# Designing a minibinder against a Rhizobium DUF6665 protein

The target is a DUF6665 family protein from Rhizobium, possibly a single domain of it.

Target sequence: MLKGRHLGRQGRRAEAALAKLAAWSSDNHHQIDRTTLLDDASQAVWALFIQREICGLRNNREVIDRYQIPGEVLVRLGATRR

The starting binder is an 81-residue minibinder: MEEESAQEIFNKLIELAQKLAQEFGLDPDTYKDYIKALKEDFDRTVREIEKKNSSSEAKREIQEKFRTEFRVIRSILEQLR

The predicted pose of the binder on its target:
């Protein structure tokens, strides 16, 4: 019914992917390839920012700060594999 | 008539992506891989949209997609400076 629920769902997906990337650190690096987590996070953040642009939201700094989005995720925006 | 082609929009997007990579200090090899991935995504996206649409509809959809992406990257770059 409300487009806000879709945007909230996109935000949760981006948050989860970013959390997995952050958790990759030295504690569990041997089980998951970091590049895969980076790609997943970039795709989720990209989808979120595209949806925000469609909805007319332009204060992306707040989102970057809230989710602590790493620069290497931000520089990959637009390079989606699917 | 005066509208930029999808390729022209994509070239401008690449320039902004390069500036974004420089702002975050990416090493040269990672930067080259990022740009290569963007070019591959552009080609794939064009093929997918053209497969599903008439020629004129495909042209407009591709333009709108990359204009939206350009605005997103530009907004991020402006807000992170």
């Amino acid at each position: 019914m409300l487009k806000g629920r879709h945007l909230g769902r996109q935000g949760r997906r981006a948050e989860a992917a970013l959390a997995k990337l952050a958790a990759w650190s030295s504690d569990n690096h041997h089980q998951i390839d970091r590049t895969t987590l980076l790609d997943d996070a970039s795709q989720a953040v990209w989808a979120l920012f595209i949806q925000r642009e469609i909805c007319g939201l332009r204060n992306n700094r707040e989102v970057i700060d809230r989710y602590q989005i790493p620069g290497e995720v931000l520089v990959r925006l637009g390079a989606t594999r699917r | 008539m005066e509208e930029e082609s999808a390729q022209e929009i994509f070239n401008k997007l690449i320039e902004l992506a390069q500036k974004l990579a420089q702002e975050f200090g990416l090493d040269p090899d990672t930067y080259k891989d990022y740009i290569k991935a963007l070019k591959e995504d552009f080609d794939r996206t064009v093929r997918e949209i053209e497969k599903k649409n008439s020629s004129s509809e495909a042209k407009r959809e591709i333009q709108e997609k990359f204009r939206t992406e350009f605005r997103v990257i530009r907004s991020i770059l402006e807000q992170l400076r």

The target's site includes a helical face bearing Trp46, Phe49, Ile50 and Glu53, polar Asn60 and Arg61, and a stretch from Gly71 through Val75 into the C-terminal loop. All structures and binding effects here are computed estimates, untested by experiment. Each round mutates the parent sequence, the best design so far.

## Round 1

Together, D41N, T68K and V72F sharply reduce predicted binding. No reliable pose emerges. In the parent, binder Val72 sits against target Trp46, Phe49, Ile50 and Glu53, where phenylalanine may be too bulky, but the other mutations could also be responsible.

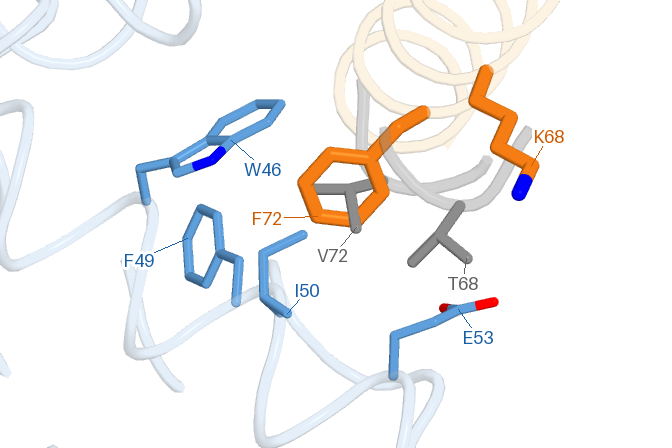
V72F and T68K beside target Trp46, Phe49, Ile50 and Glu53, with old side chains gray, new ones orange and target residues blue. The close-ups each come from a single predicted structure, whose polar contacts are dashed; a bond that most other predictions lack is treated as absent in the text.

## Round 2

Y34A, D41G and V72I improve predicted binding, and all enter the parent sequence. Binder Ile72 offers more hydrophobic surface to the same patch. In helix 2, Ala34 gives up the tyrosine's hydrogen bonds to the target backbone but still touches target Val75, while Gly41 grazes target Thr80. Binder Leu26, Thr30 and Leu38 gain contacts, though binder Ser75 loses its hydrogen bond to target Asn60. No mutation can be credited individually.

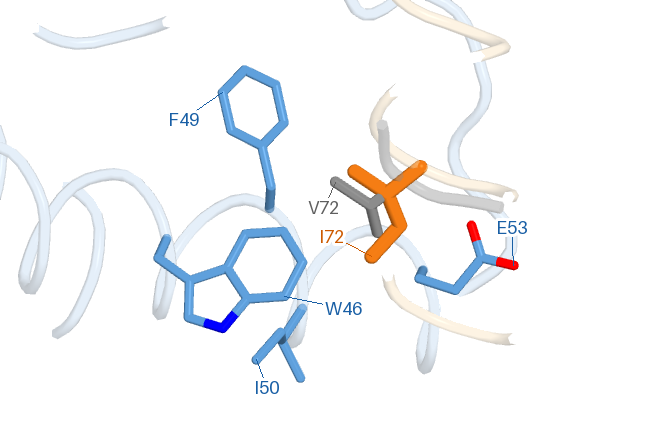
V72I beside target Trp46, Phe49, Ile50 and Glu53.

## Round 3

With F24E, E48R and L80N, predicted affinity is much lower. Binder Glu24 loses the phenylalanine's contact with target Leu74, and Asn80 only brushes target Arg61. Replacing hydrophobic side chains with polar ones plausibly costs more than Arg48 gains by hydrogen bonding to the backbone of target Arg82.

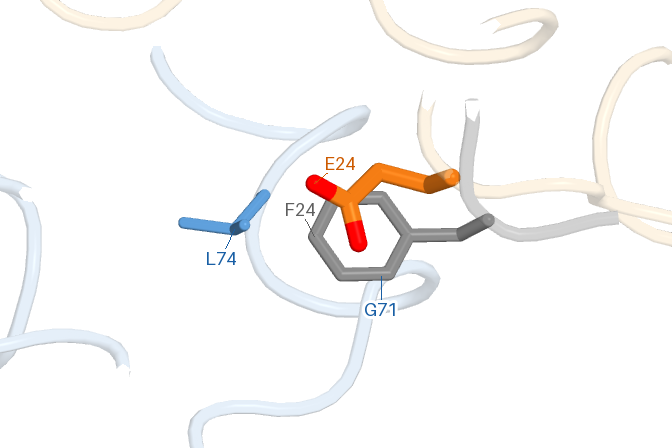
F24E beside target Gly71 and Leu74.

## Round 4

L38F is expected to hurt binding badly. The helix 2 leucine rests against target Arg76 and Ala79, whereas the ring meets Leu77, Gly78 and Ala79. Distant binder Leu80 also loses target Arg61, suggesting that the extra bulk shifts the binder.

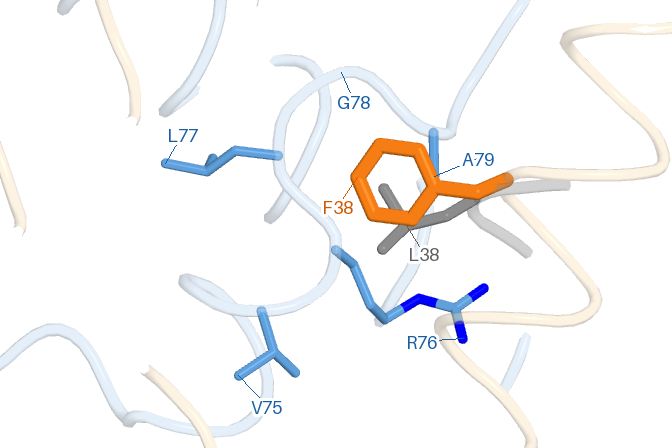
L38F beside target residues Val75 through Ala79.

## Round 5

F24H reduces predicted binding substantially. In helix 1, the phenylalanine covers target Gly71 and Leu74, but histidine only skims Leu74, and binder Leu80 again loses target Arg61. A smaller, more polar ring appears to suit this nonpolar surface poorly.

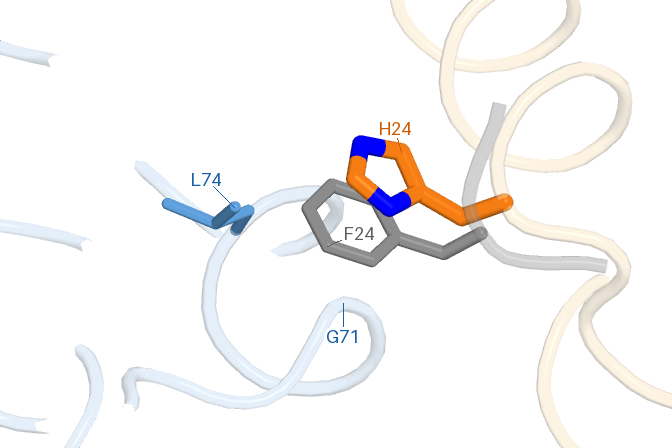
F24H beside target Gly71 and Leu74.

## Round 6

Combining L38A, I72Q and Q79K leaves predicted affinity far lower. The model cannot place the binder with confidence. The mutations shrink a side chain on the target's loop, put an amide on its hydrophobic patch and bring positive charge near its Arg58 and Arg61. Any could contribute.

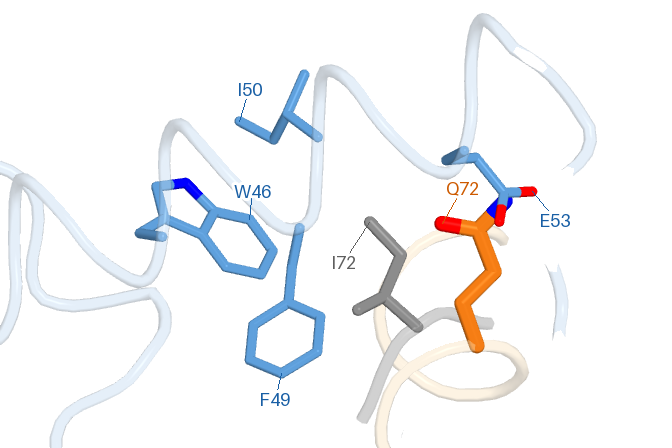
I72Q, overlaid on the parent's pose, beside target Trp46, Phe49, Ile50 and Glu53.

## Round 7

E69Q raises predicted affinity and joins the parent sequence. This helix 3 residue still lies against target Trp46, and now also touches Gly78 and hydrogen bonds to the Leu77 backbone. Unlike a carboxylate, the amide can donate a hydrogen bond, which may explain the gain. Binder Ser75 also recovers its bond to target Asn60.

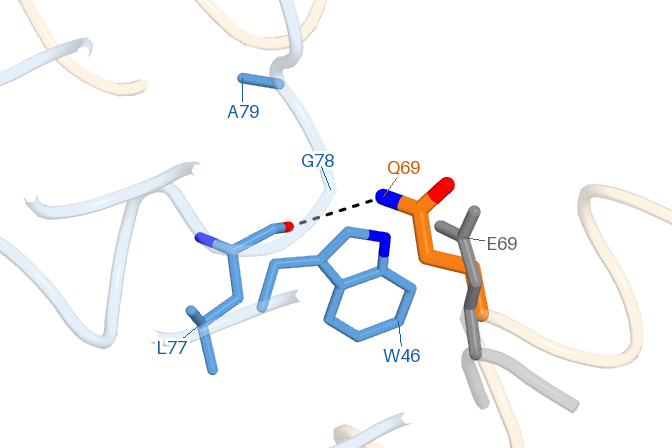
E69Q beside target Trp46, Leu77, Gly78 and Ala79.

## Round 8

A17G, F24I and Q79R together are expected to hurt considerably. Binder Gln79 hydrogen bonds to the backbone of target Arg58, Asn60 and Arg61, whereas arginine loses those bonds and puts like charge near Arg58. Binder Ile24 loses target Leu74, and Gly17 may weaken helix 1. Binder Gln69's bond to target Leu77 disappears too, so the damage looks widespread.

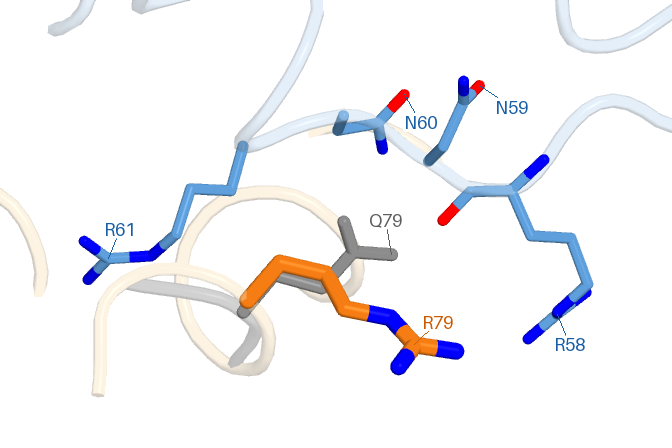
Q79R beside target Arg58, Asn59, Asn60 and Arg61.

## Round 9

Predicted binding falls steeply with A17W, F24D and I76F. No dependable complex is modeled. Larger side chains might crowd target Val75 at binder position 17, or target Phe49 and Asn60 at position 76, while Asp24 brings charge to a nonpolar contact. These effects cannot be separated.

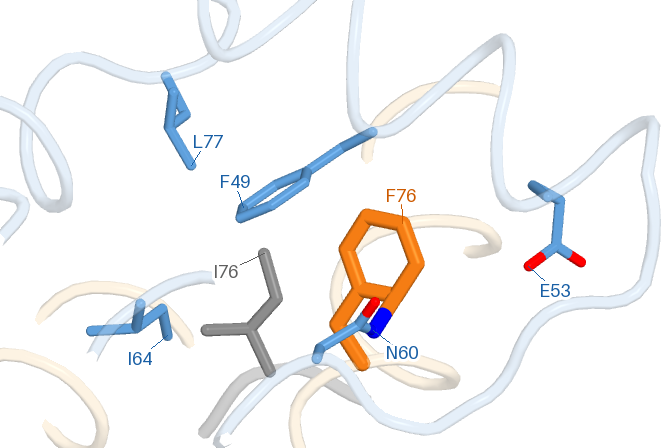
I76F beside target Phe49, Glu53, Asn60, Ile64 and Leu77.

## Round 10

R44L, Q69N and Q79M greatly reduce predicted binding. The pose becomes uncertain. In the parent, all these positions hydrogen bond to the target backbone. Leucine and methionine side chains cannot replace such bonds, and asparagine may be too short to reach target Leu77.

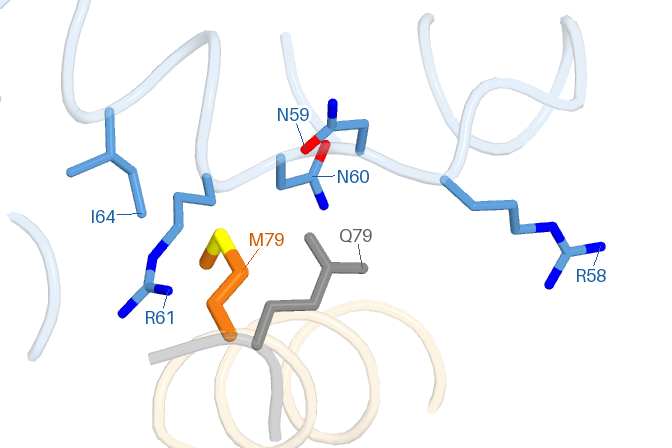
Q79M beside target Arg58, Asn60, Arg61 and Ile64.

## Round 11

Q18R is expected to help, and the parent sequence takes it up. Neither side chain at this helix 1 position makes a steady contact with the target, so the contacts do not explain the gain.

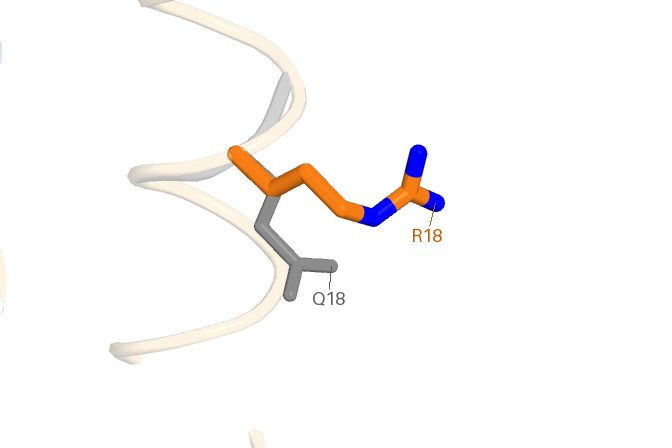
Q18R, with no target residue close enough to draw.

## Round 12

Predicted affinity is lower with T45L. The helix 2 threonine lightly touches target Thr80, while leucine finds no lasting partner. So marginal a contact offers little explanation.

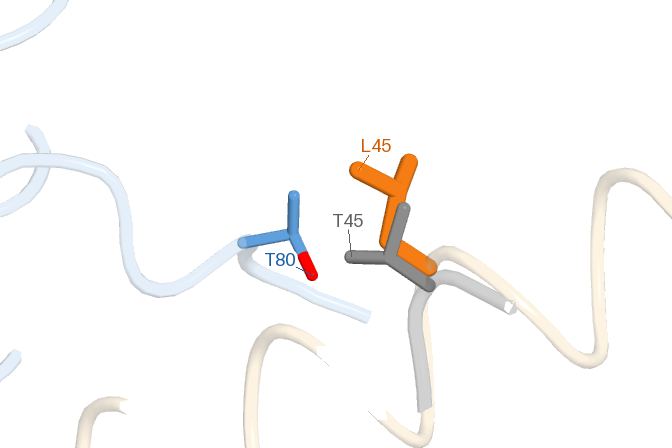
T45L beside target Thr80.

## Round 13

A21G reduces predicted binding. Both residues only graze target Val75, so the cost may lie within the binder, where flexible glycine could loosen helix 1 just before Phe24.

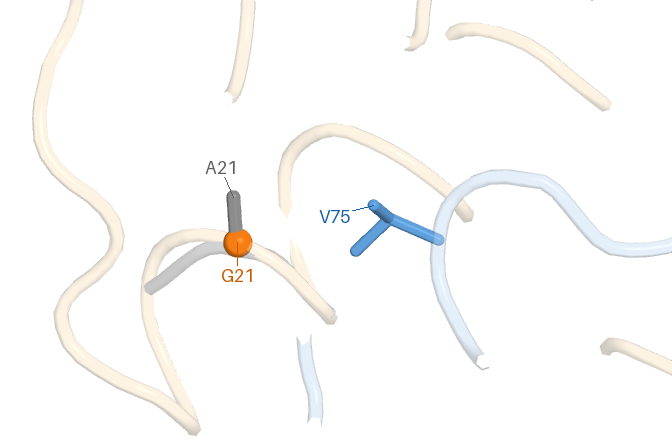
A21G beside target Val75.

## Round 14

K65E leaves predicted binding essentially unchanged and is not kept. The helix 3 lysine has no steady partner. Glutamate forms a salt bridge with target Arg81, which also gains a hydrogen bond from binder Gln69. Perhaps pairing with a loop arginine only just repays the water displaced.

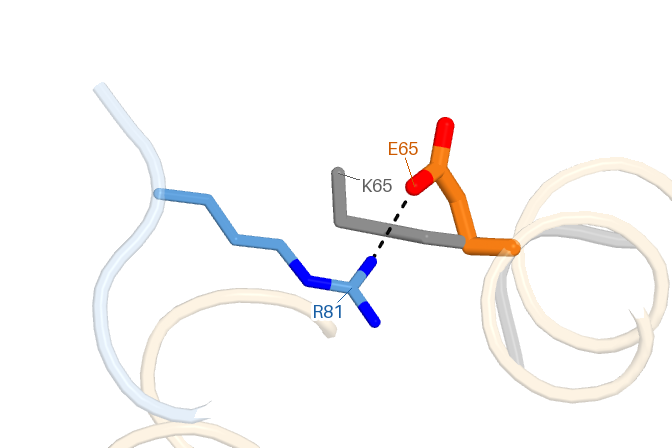
K65E beside target Arg81.

## Round 15

Q69Y is expected to hurt. Tyrosine keeps the contacts with target Trp46 and Gly78 and a bond to the Leu77 backbone, and adds packing against Leu77. However, binder Leu80 loses target Ile64, hinting that the ring displaces helix 3.

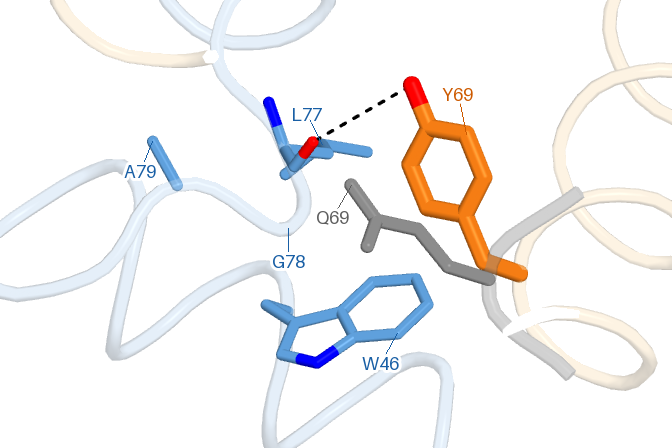
Q69Y beside target Trp46, Leu77, Gly78 and Ala79.

## Round 16

With I76V, predicted affinity is lower. Valine still touches target Phe49 and Asn60, but probably fills the space less well, and neighboring binder Ser75 loses its hydrogen bond to Asn60.

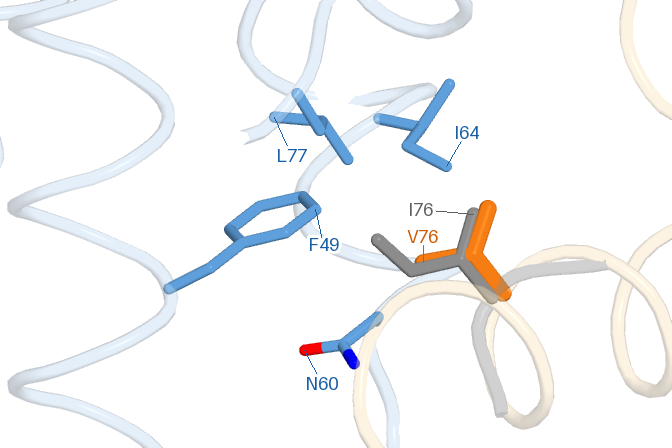
I76V beside target Phe49, Asn60, Ile64 and Leu77.

## Round 17

Predicted binding is reduced by Q79N. Asparagine still hydrogen bonds to target Asn60, but loses the glutamine's bonds to the backbone from Arg58 to Arg61, presumably for lack of reach. A new backbone bond from binder Leu80 to target Arg61 does not appear to compensate.

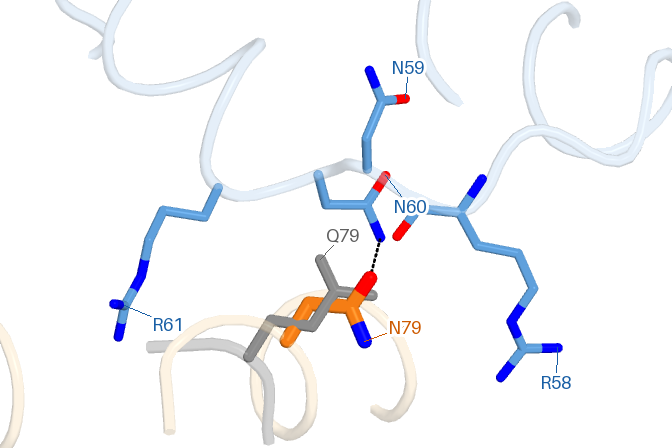
Q79N beside target Arg58, Asn59, Asn60 and Arg61.

## Round 18

R44W makes little difference to predicted affinity, so the parent sequence stands. The helix 2 arginine hydrogen bonds to the backbone of target Thr80 but sits near positively charged Arg81. Tryptophan rests against target Arg82 instead, so losing the bond may be offset by new packing and less repulsion.

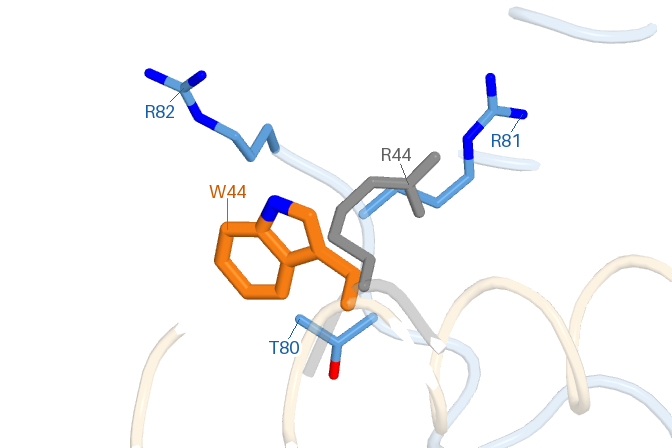
R44W beside target Thr80, Arg81 and Arg82.

## What this target wants from a binder

The best design comes from round 11 and carries Q18R, Y34A, D41G, E69Q and V72I. Its predicted binding is greatly improved over the start, with a confidently modeled interface.

Final sequence: MEEESAQEIFNKLIELARKLAQEFGLDPDTYKDAIKALKEGFDRTVREIEKKNSSSEAKREIQEKFRTQFRIIRSILEQLR

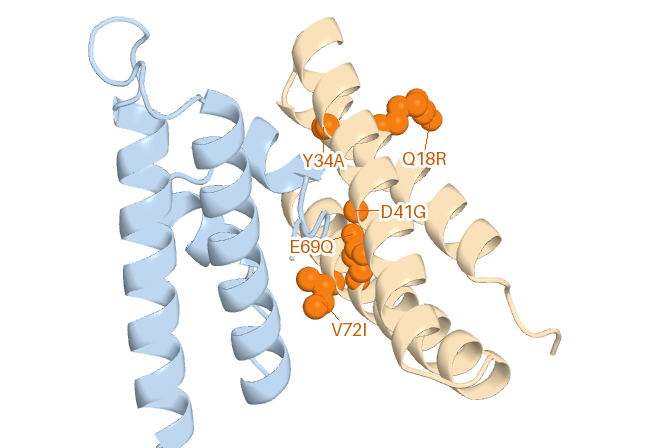
The final complex, with the target pale blue, the binder pale orange and side chains that differ from the start shown as orange spheres.

The predictions favor closely fitted hydrophobic side chains. Binder Phe24 covers target Gly71 and Leu74, and binder Leu38 meets the loop at target Ala79. On helix 3, Ile76 lies against target Phe49, and Ile72 against target Trp46, Ile50 and Glu53, although Ile72 is never tested alone. Binder Leu20, Leu26 and Ala34 gather around target Val75.

Around these contacts, the models favor glutamine at binder positions 69 and 79, where a neutral amide can reach the target backbone at Leu77 and from Arg58 to Arg61. Binder Arg71 pairs with target Glu53 and binder Ser75 with target Asn60, though neither is mutated. Binder Arg18 and Thr45 are preferred for unclear reasons, while the changes tried near target Arg81 bring no predicted gain.

The predictions argue against histidine at binder position 24, aromatic bulk at 38 or 69, shorter side chains at 76 or 79, and glycine at 21. An added contact is not enough in itself, and the fit of the whole interface appears to matter more.